Nanobody substitutions against a GIY-YIG domain protein

The starting design was a 122-residue nanobody seated against a largely helical surface of a GIY-YIG domain-containing protein from Alteromonadaceae. All structures and outcomes here reflect how a computer model saw the interface, and none was measured in a lab.

Target sequence: MAQSITANAGSTHQGSINTQWYLYLIENKLGQLYTGITTEPKRRIAQHRGELKGGAKALKGKSPLVFRAVFEVANKSEASKLEYAVKKMSRLQKDNIINKGQLNELPCIKSQFDV

Starting nanobody: QVQLVESGGGLVQAGGSLRLSCAASGRLSDIIFLGWFRQAPGKERDIVAAISLNDGDTYYADSVKGRFTISRDNAKNTVYLQMNSLKPEDTAVYYCNAASVNLDTNRITFSWGQGTQVTVSS

The predicted pose of the binder on its target:
């Protein structure tokens, strides 16, 4: 069960907290794929849709946005490395991830975050 | 199963230039990108520049934009990093890096060279 740590001025960590990282692929209205990482996929896509502040400029004005893949990743370091590698993949390579629902033998769990 | 051999490092005065080379051999067909990372003493290994083998698109860390240029010679399977206007802050071990993907498992593998030292004196 994943928990997010939200840091604000004066915040402290709770006792035992697991922060779950995710890597995702979002398709925009033009069929283009966007790669990102987050600890809260539902909140992140809401940001990208303009429903919350902080969405990526690349996705601004390009709704509808849909997850095409979401993977659990062990930690932020691994998520960041995978994010960079996936961003540099060809469209065919990204399509293969989506079609097989697999990255580094991690299963795709996008249905848990369809909104 | 990608082997990477770097060369071109050395000592240079601030404002000078160096050109790093990385020769890739072995299983090259699955490579997503080739790039350069660097590690200064006591710091994490950070990306410097990368070039996508799929479309030739390039990436540069903000700290090197406008000063460093990554390029590729497809005939020699070699990637270059031209480093201009060097600063003492650029002092690090520079590592060539390849990222590959296995299309059956979608496993991503990173391969590293042994590194080449770049030292920029003030």
């Amino acid at each position: 069960m994943a928990q997010s740590i939200t840091a604000n001025a004066g915040s402290t960590h709770q006792g035992s907290i697991n922060t779950q990282w995710y890597l995702y692929l979002i398709e925009n209205k033009l069929g283009q794929l966007y790669t990102g990482i987050t600890t809260e996929p539902k909140r992140r896509i809401a940001q990208h849709r303009g429903e919350l502040k902080g969405g990526a400029k690349a996705l601004k004005g390009k709704s509808p946005l849909v997850f095409r893949a979401v993977f659990e990743v062990a930690n932020k370091s691994e998520a960041s490395k995978l994010e960079y590698a996936v961003k540099k993949m060809s469209r065919l390579q990204k399509d293969n991830i989506i079609n097989k629902g697999q990255l580094n033998e991690l299963p795709c769990i996008k249905s848990q975050f369809d909104v | 199963q990608v082997q990477l051999v770097e060369s071109g490092g050395g000592l240079v005065q601030a404002g000078g230039s160096l050109r790093l080379s990385c020769a890739a051999s072995g299983r090259l067909s699955d490579i997503i990108f080739l790039g350069w990372f660097r590690q200064a003493p006591g710091k994490e290994r950070d990306i410097v520049a990368a070039i996508s083998l799929n479309d030739g698109d390039t990436y540069y860390a903000d700290s090197v934009k406008g000063r460093f240029t990554i390029s590729r010679d497809n005939a020699k399977n070699t990637v270059y990093l031209q480093m201009n206007s060097l600063k003492p802050e650029d002092t690090a071990v520079y590592y060539c890096n390849a990222a590959s993907v296995n299309l059956d498992t979608n496993r991503i593998t990173f391969s590293w060279g042994q590194g080449t030292q770049v030292t920029v004196s003030s």

Numbering runs sequentially along each chain and follows no antibody scheme. The binder's CDR1 residues Ile32 and Phe33 lay against target Tyr84, Ala85, Lys88 and Met89, while binder Ile47, Ala50 and Tyr59 also met that tyrosine. In CDR3, Ile108 rested on target Leu82, Ala85, Met89 and Leu103, and Asn106 and Arg107 made polar contacts around target Asn96, Asn104 and Glu105. Each step was compared with the parent, the best design up to that point.

Step 1. Binder Phe33 to Tyr, Arg107 to Lys and Ile108 to Thr were together disfavored by the calculation. The variant could not be placed on the target with confidence. Threonine offers less nonpolar surface to target Leu82 and Met89 than isoleucine does, but the three effects could not be separated.

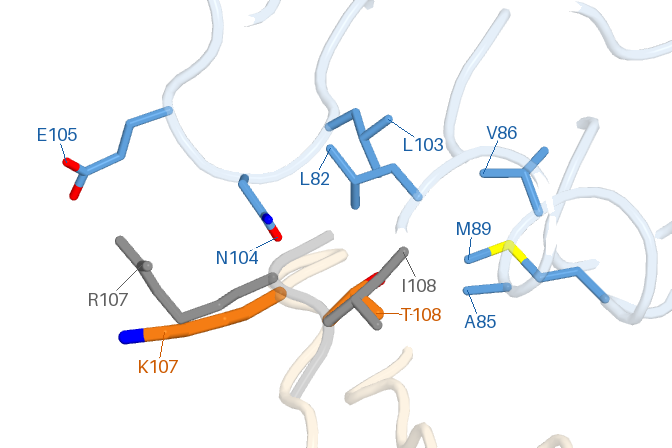
Binder Ile108 to Thr and Arg107 to Lys near target Leu82, Met89 and Glu105, with old side chains gray, new ones orange and target residues blue. Only one of the repeated predictions is pictured each time, with dashes for its possible hydrogen bonds; the text follows the consensus of the predictions, so the two can differ.

Step 2. Binder Arg107 to Lys, made alone, left the calculation indifferent. Arginine had formed a salt bridge with target Glu105, whereas lysine only grazed target Asn104. The bridge therefore seemed dispensable, and the parent was kept.

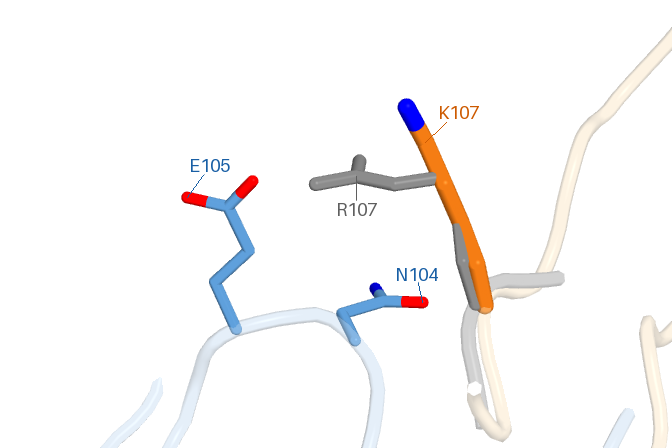
Binder Arg107 to Lys beside target Asn104 and Glu105.

Step 3. The calculation strongly disfavored binder Ile32 to Leu, Phe33 to Tyr and Ile108 to Lys in combination. No reliable binding mode emerged. The first two substitutions were conservative, so a charge facing the target's nonpolar Leu82, Met89 and Leu103 was a plausible but unproven cause.

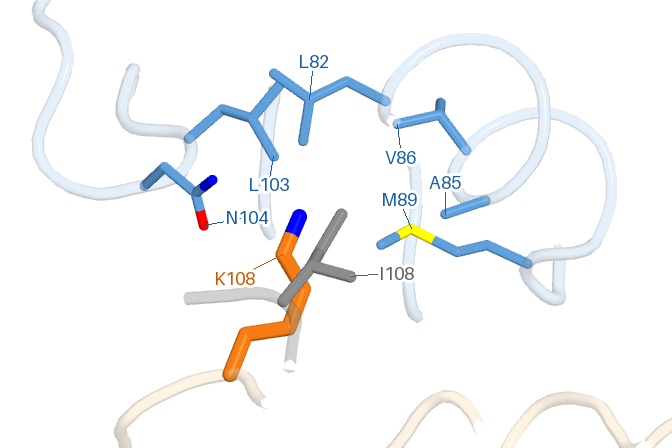
Binder Ile108 to Lys, overlaid on the parent's pose, near target Leu82, Ala85, Met89 and Leu103.

Step 4. Binder Asn54 to Ser, in CDR2, was neither favored nor disfavored, and was not retained. Serine kept the hydrogen bond to the backbone of target Lys88 but lost the contacts with target Ser90 and Gln93. A new salt bridge from binder Asp57 to target Lys88 may have compensated.

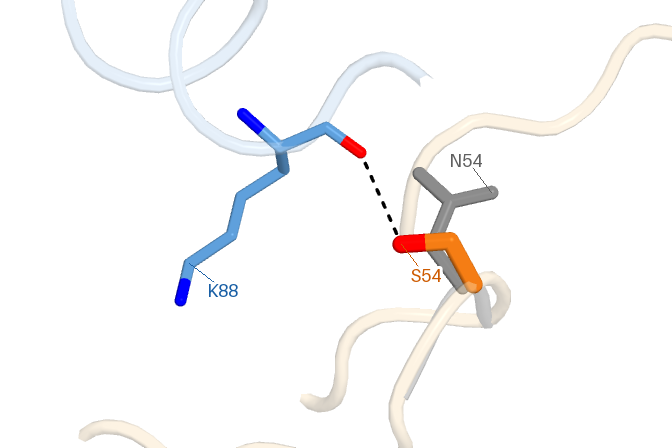
Binder Asn54 to Ser beside target Lys88, with the parent overlaid on the new pose.

Step 5. Binder Ile32 to Tyr, Ala50 to Tyr and Asn106 to Trp were heavily disfavored as a set. The model found no dependable placement. Three large rings at existing contacts may have crowded the interface, and tryptophan could not readily copy asparagine's hydrogen bonds to target Asn96 and the Gln102 backbone.

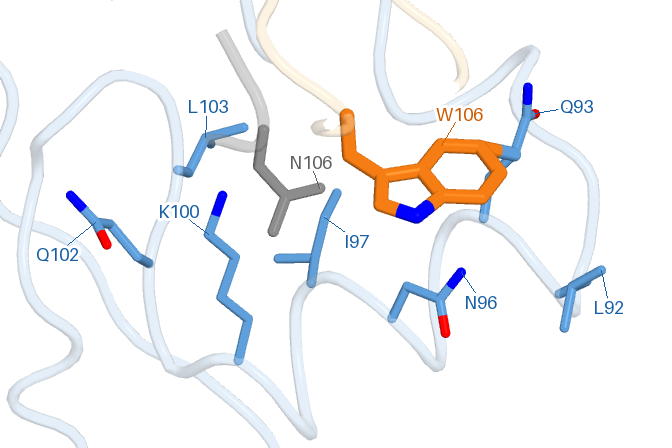
Binder Asn106 to Trp near target Asn96, Ile97, Lys100 and Gln102.

Step 6. With binder Arg107 to Lys, Ile108 to Arg and Phe110 to Met, the design was strongly disfavored. Its position on the target became uncertain. Lys107 had been harmless alone, which pointed toward the charge at binder position 108, the loss of the ring that had lain on target Lys81 and Ala85, or both.

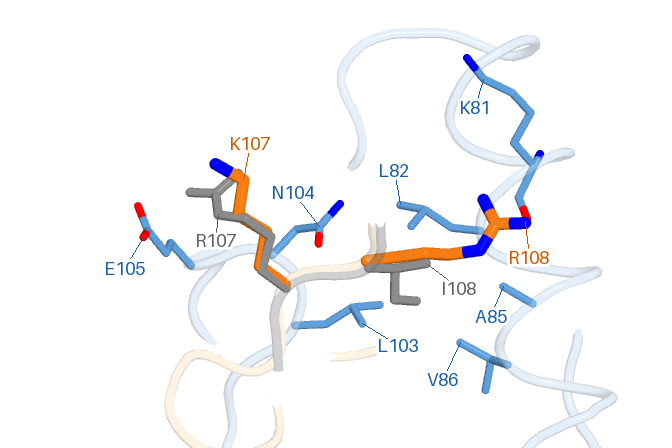
Binder Ile108 to Arg and Arg107 to Lys, overlaid on the parent's pose, near target Leu82, Leu103 and Glu105.

Step 7. The calculation disfavored binder Ile108 to Tyr. This substitution alone was enough to leave the complex without a trustworthy arrangement. The space among target Leu82, Ala85, Met89 and Leu103 apparently suited a compact aliphatic group better than a long ring with a polar tip.

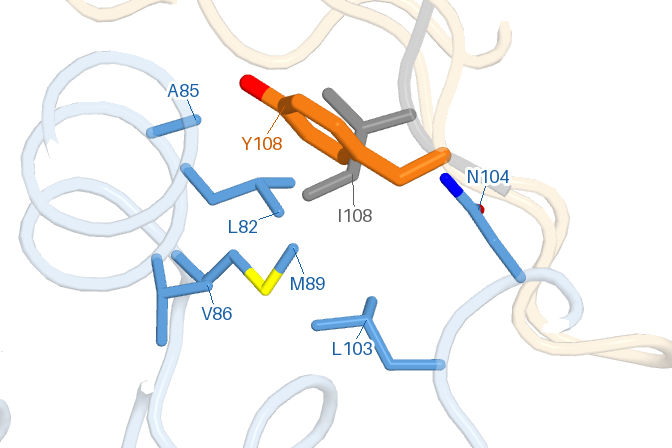
Binder Ile108 to Tyr among target Leu82, Ala85, Met89 and Leu103.

Step 8. Binder Asn106 to Arg was disfavored. Asparagine had touched target Ile97 and hydrogen-bonded to target Asn96 and the backbones of Gln102 and Asn104, but the variant could not be confidently positioned. A long, positive side chain probably fitted poorly into this close network next to target Lys100.

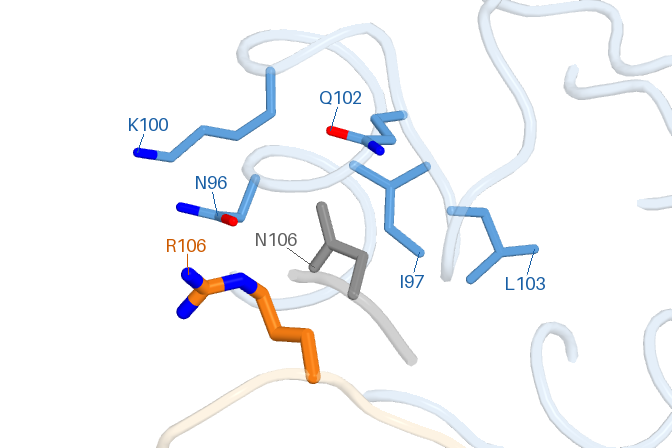
Binder Asn106 to Arg near target Asn96, Ile97, Lys100 and Gln102.

Step 9. Binder Ile32 to Leu was favored by the calculation and became the parent. Isoleucine had contacted target Lys88 and Met89, while leucine lay on Ala85 and Met89. Binder Phe110 also reached target Leu82, although binder Ile47 left target Tyr84 and binder Asn54 left target Ser90 and Gln93. Moving the branch one carbon outward may have improved the nonpolar fit enough to outweigh those losses.

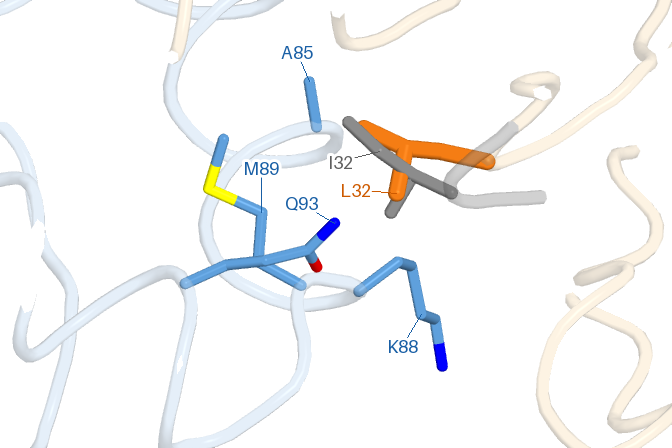
Binder Ile32 to Leu near target Ala85, Lys88 and Met89.

Step 10. Binder Ala50 to Asp, Ser52 to Trp and Arg107 to Lys were jointly disfavored. Asp50 added a hydrogen bond to target Tyr84, Trp52 leaned on target Lys88 as serine had, and Lys107 gave up the bridge to target Glu105. The nanobody shifted and gained some CDR3 contacts. Added bulk or a partly buried charge in CDR2 may have cost more than these returned.

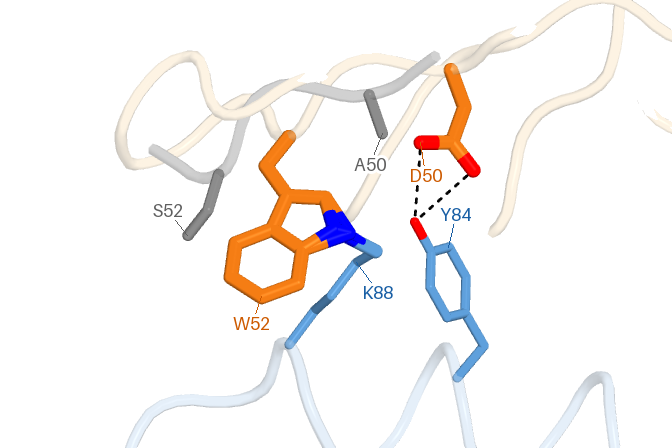
Binder Ser52 to Trp and Ala50 to Asp beside target Tyr84 and Lys88.

Step 11. The calculation disfavored the combination of binder Leu32 to Phe, Asn54 to Val and Asp57 to Ser. Phe32 spread across target Ala85, Lys88 and Met89, Val54 traded a hydrogen bond to the Lys88 backbone for contact with target Ser90, and Ser57 hydrogen-bonded to that lysine. Binder Ala50 came away from target Tyr84. With gains and losses mixed, the contacts gave no clear explanation.

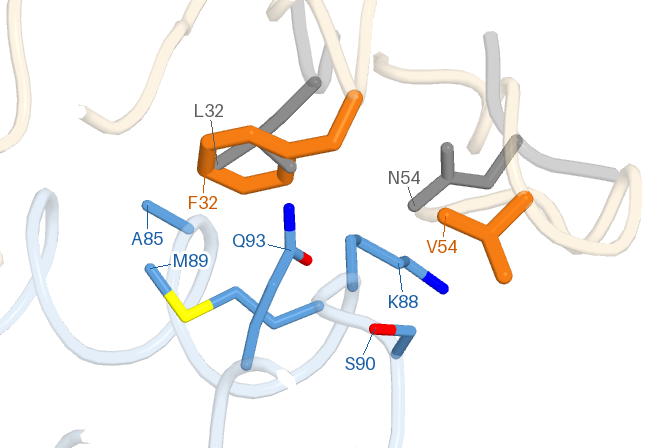
Binder Leu32 to Phe and Asn54 to Val near target Ala85, Lys88, Met89 and Ser90.

Step 12. Binder Val101 to Asp was strongly disfavored. Valine had only brushed target Met89 and Gln93, while aspartate hydrogen-bonded to Gln93 and binder Asn106 gained contacts too. These gains did not account for the outcome. One possibility was the cost of stripping water from a carboxylate beside a nonpolar patch.

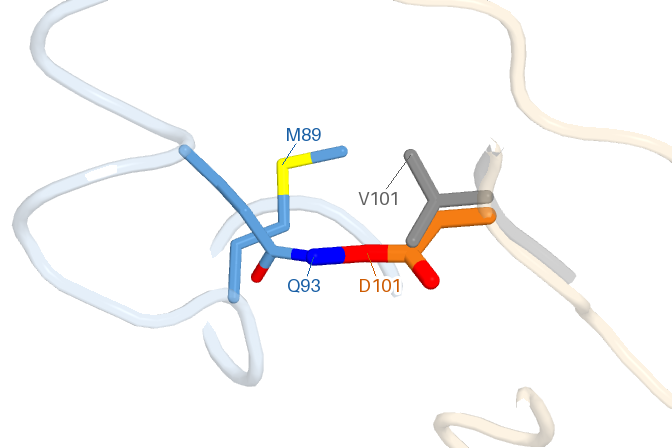
Binder Val101 to Asp beside target Met89 and Gln93.

Step 13. The calculation strongly favored binder Ser52 to Gly, making this variant the parent. Serine had pressed against target Lys88, whereas glycine made only glancing contact with Tyr84 and Lys88. Framework Glu44 of the binder also reached target Asn75. The contacts did little to explain so large a gain, but removing the side chain may have made room for the two long target side chains or relaxed CDR2.

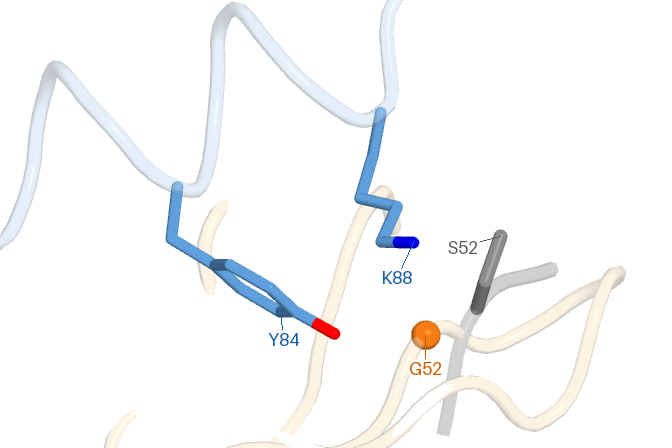
Binder Ser52 to Gly beside target Tyr84 and Lys88.

Step 14. Binder Phe33 to Tyr, Asn54 to Ser and Arg107 to Tyr were favored together, and all three were carried forward. Tyr33 kept the contacts with target Tyr84 and Ala85, and binder position 54 had no lasting contact before or after. Tyr107 stayed against target Asn104 and replaced the salt bridge to Glu105 with a hydrogen bond. Binder Glu44 lost target Asn75. No single substitution could be credited.

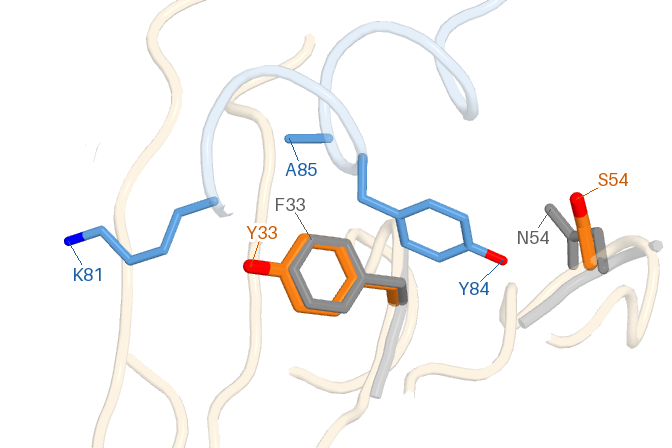
Binder Phe33 to Tyr and Asn54 to Ser, with target Lys81, Tyr84 and Ala85.

Step 15. Binder Ala50 to Gly made no appreciable difference, so alanine stayed. The methyl contact with target Tyr84 gave way to hydrogen bonds from the backbone of binder Gly50 and Ile51, and binder Glu44 bonded to the backbone of target Ser77. Loss of the bridge between binder Asp57 and target Lys88 may have offset these gains.

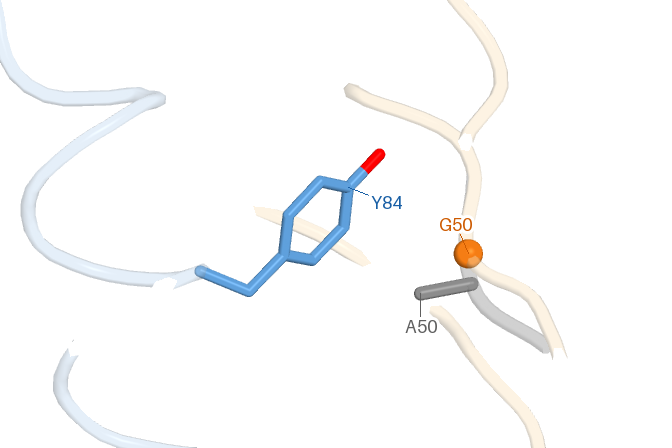
Binder Ala50 to Gly beside target Tyr84.

Step 16. The calculation showed no preference over binder Thr58 to Val, and the parent stood. Both similarly shaped residues merely skimmed target Tyr84, suggesting that the hydroxyl mattered little to the interface.

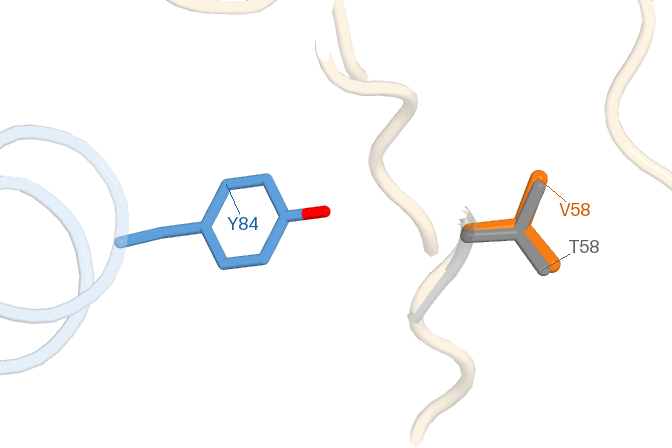
Binder Thr58 to Val near target Tyr84.

Step 17. On its own, binder Ile108 to Thr was strongly disfavored. The backbone hydrogen bond to target Asn104 survived, but packing against target Ala85 and Met89 disappeared. Binder Ile47, Asp55 and Asn106 also lost contacts, with target Ser80, Lys88 and Asn96 respectively. The isoleucine side chain thus appeared to steady the wider interface, which may also explain step 1.

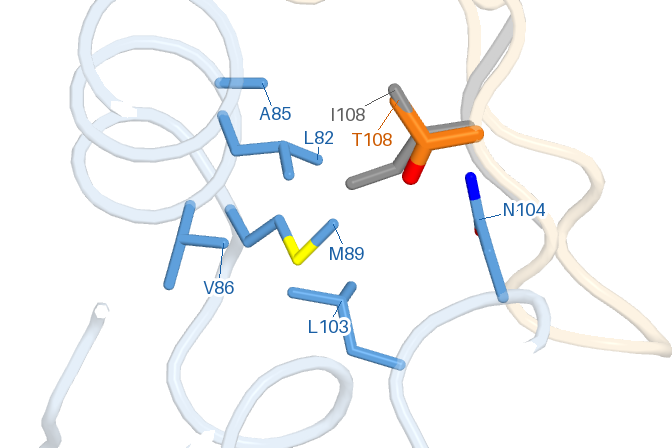
Binder Ile108 to Thr among target Leu82, Ala85, Met89 and Leu103.

Step 18. Binder Gly52 to Lys was heavily disfavored by the calculation. The new lysine lay against target Lys88, and binder Asp55 lost both its packing and its salt bridge with that residue. Filling the gap and pairing like charges probably disturbed this interaction.

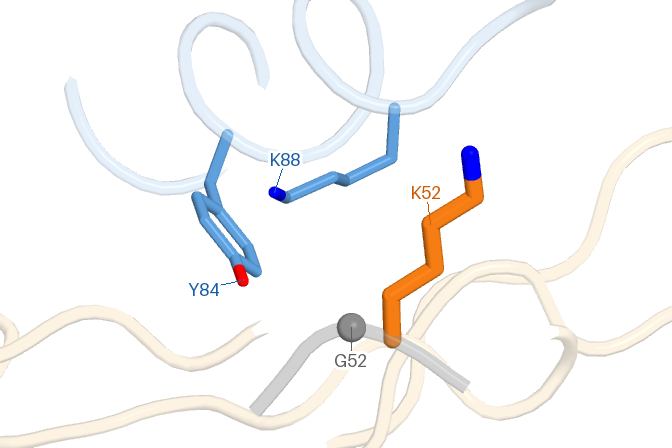
Binder Gly52 to Lys beside target Tyr84 and Lys88.

Step 19. Binder Asp104 to Thr came out level with the parent and was not kept. Neither residue held a consistent contact with the target, so this CDR3 position seemed to contribute little.

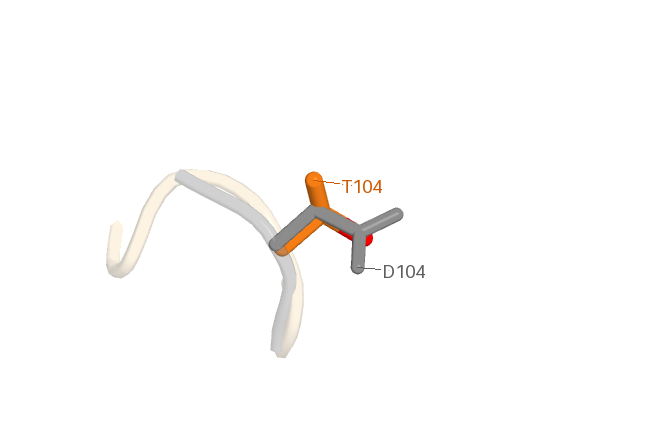
Binder Asp104 to Thr, with no target residue near enough to be shown.

The best design overall came from step 14 and carried Leu32, Tyr33, Gly52, Ser54 and Tyr107. The calculation strongly favored it over the starting design and modelled its interface with confidence. Its framework also took part, with binder Phe37 and Trp112 on target Lys81, Ile47 on target Ser80, and the Arg45 backbone bonded to target Ser77.

Final nanobody: QVQLVESGGGLVQAGGSLRLSCAASGRLSDILYLGWFRQAPGKERDIVAAIGLSDGDTYYADSVKGRFTISRDNAKNTVYLQMNSLKPEDTAVYYCNAASVNLDTNYITFSWGQGTQVTVSS

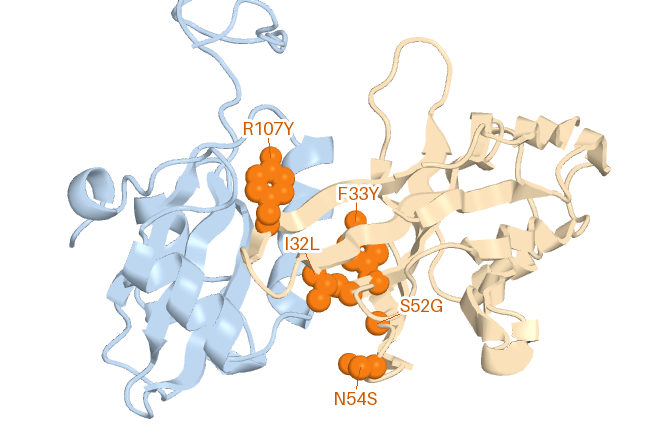
The whole final complex, with the target pale blue, the binder pale orange and side chains that differ from the start as orange spheres.

For this target, the predictions favored covering the nonpolar patch around Ala85 and Met89 with branched aliphatic side chains, namely Leu32 and especially Ile108 on the binder. Binder rings at 33 and 59 and the small Ala50 met target Tyr84, while Phe110 covered target Lys81 and Leu82. Beside target Lys88, the preferred arrangement was glycine at binder position 52, with Asp55 and Asp57 supplying salt bridges. Binder Asn106 provided a short hydrogen-bonding group for target Asn96, and position 107 needed no positive charge for target Glu105.

The predictions argued against polar, charged or aromatic replacements for binder Ile108, bulk or positive charge at binder 52, aspartate at 101 and arginine at 106. Extra hydrogen bonds alone did not make a design more favored.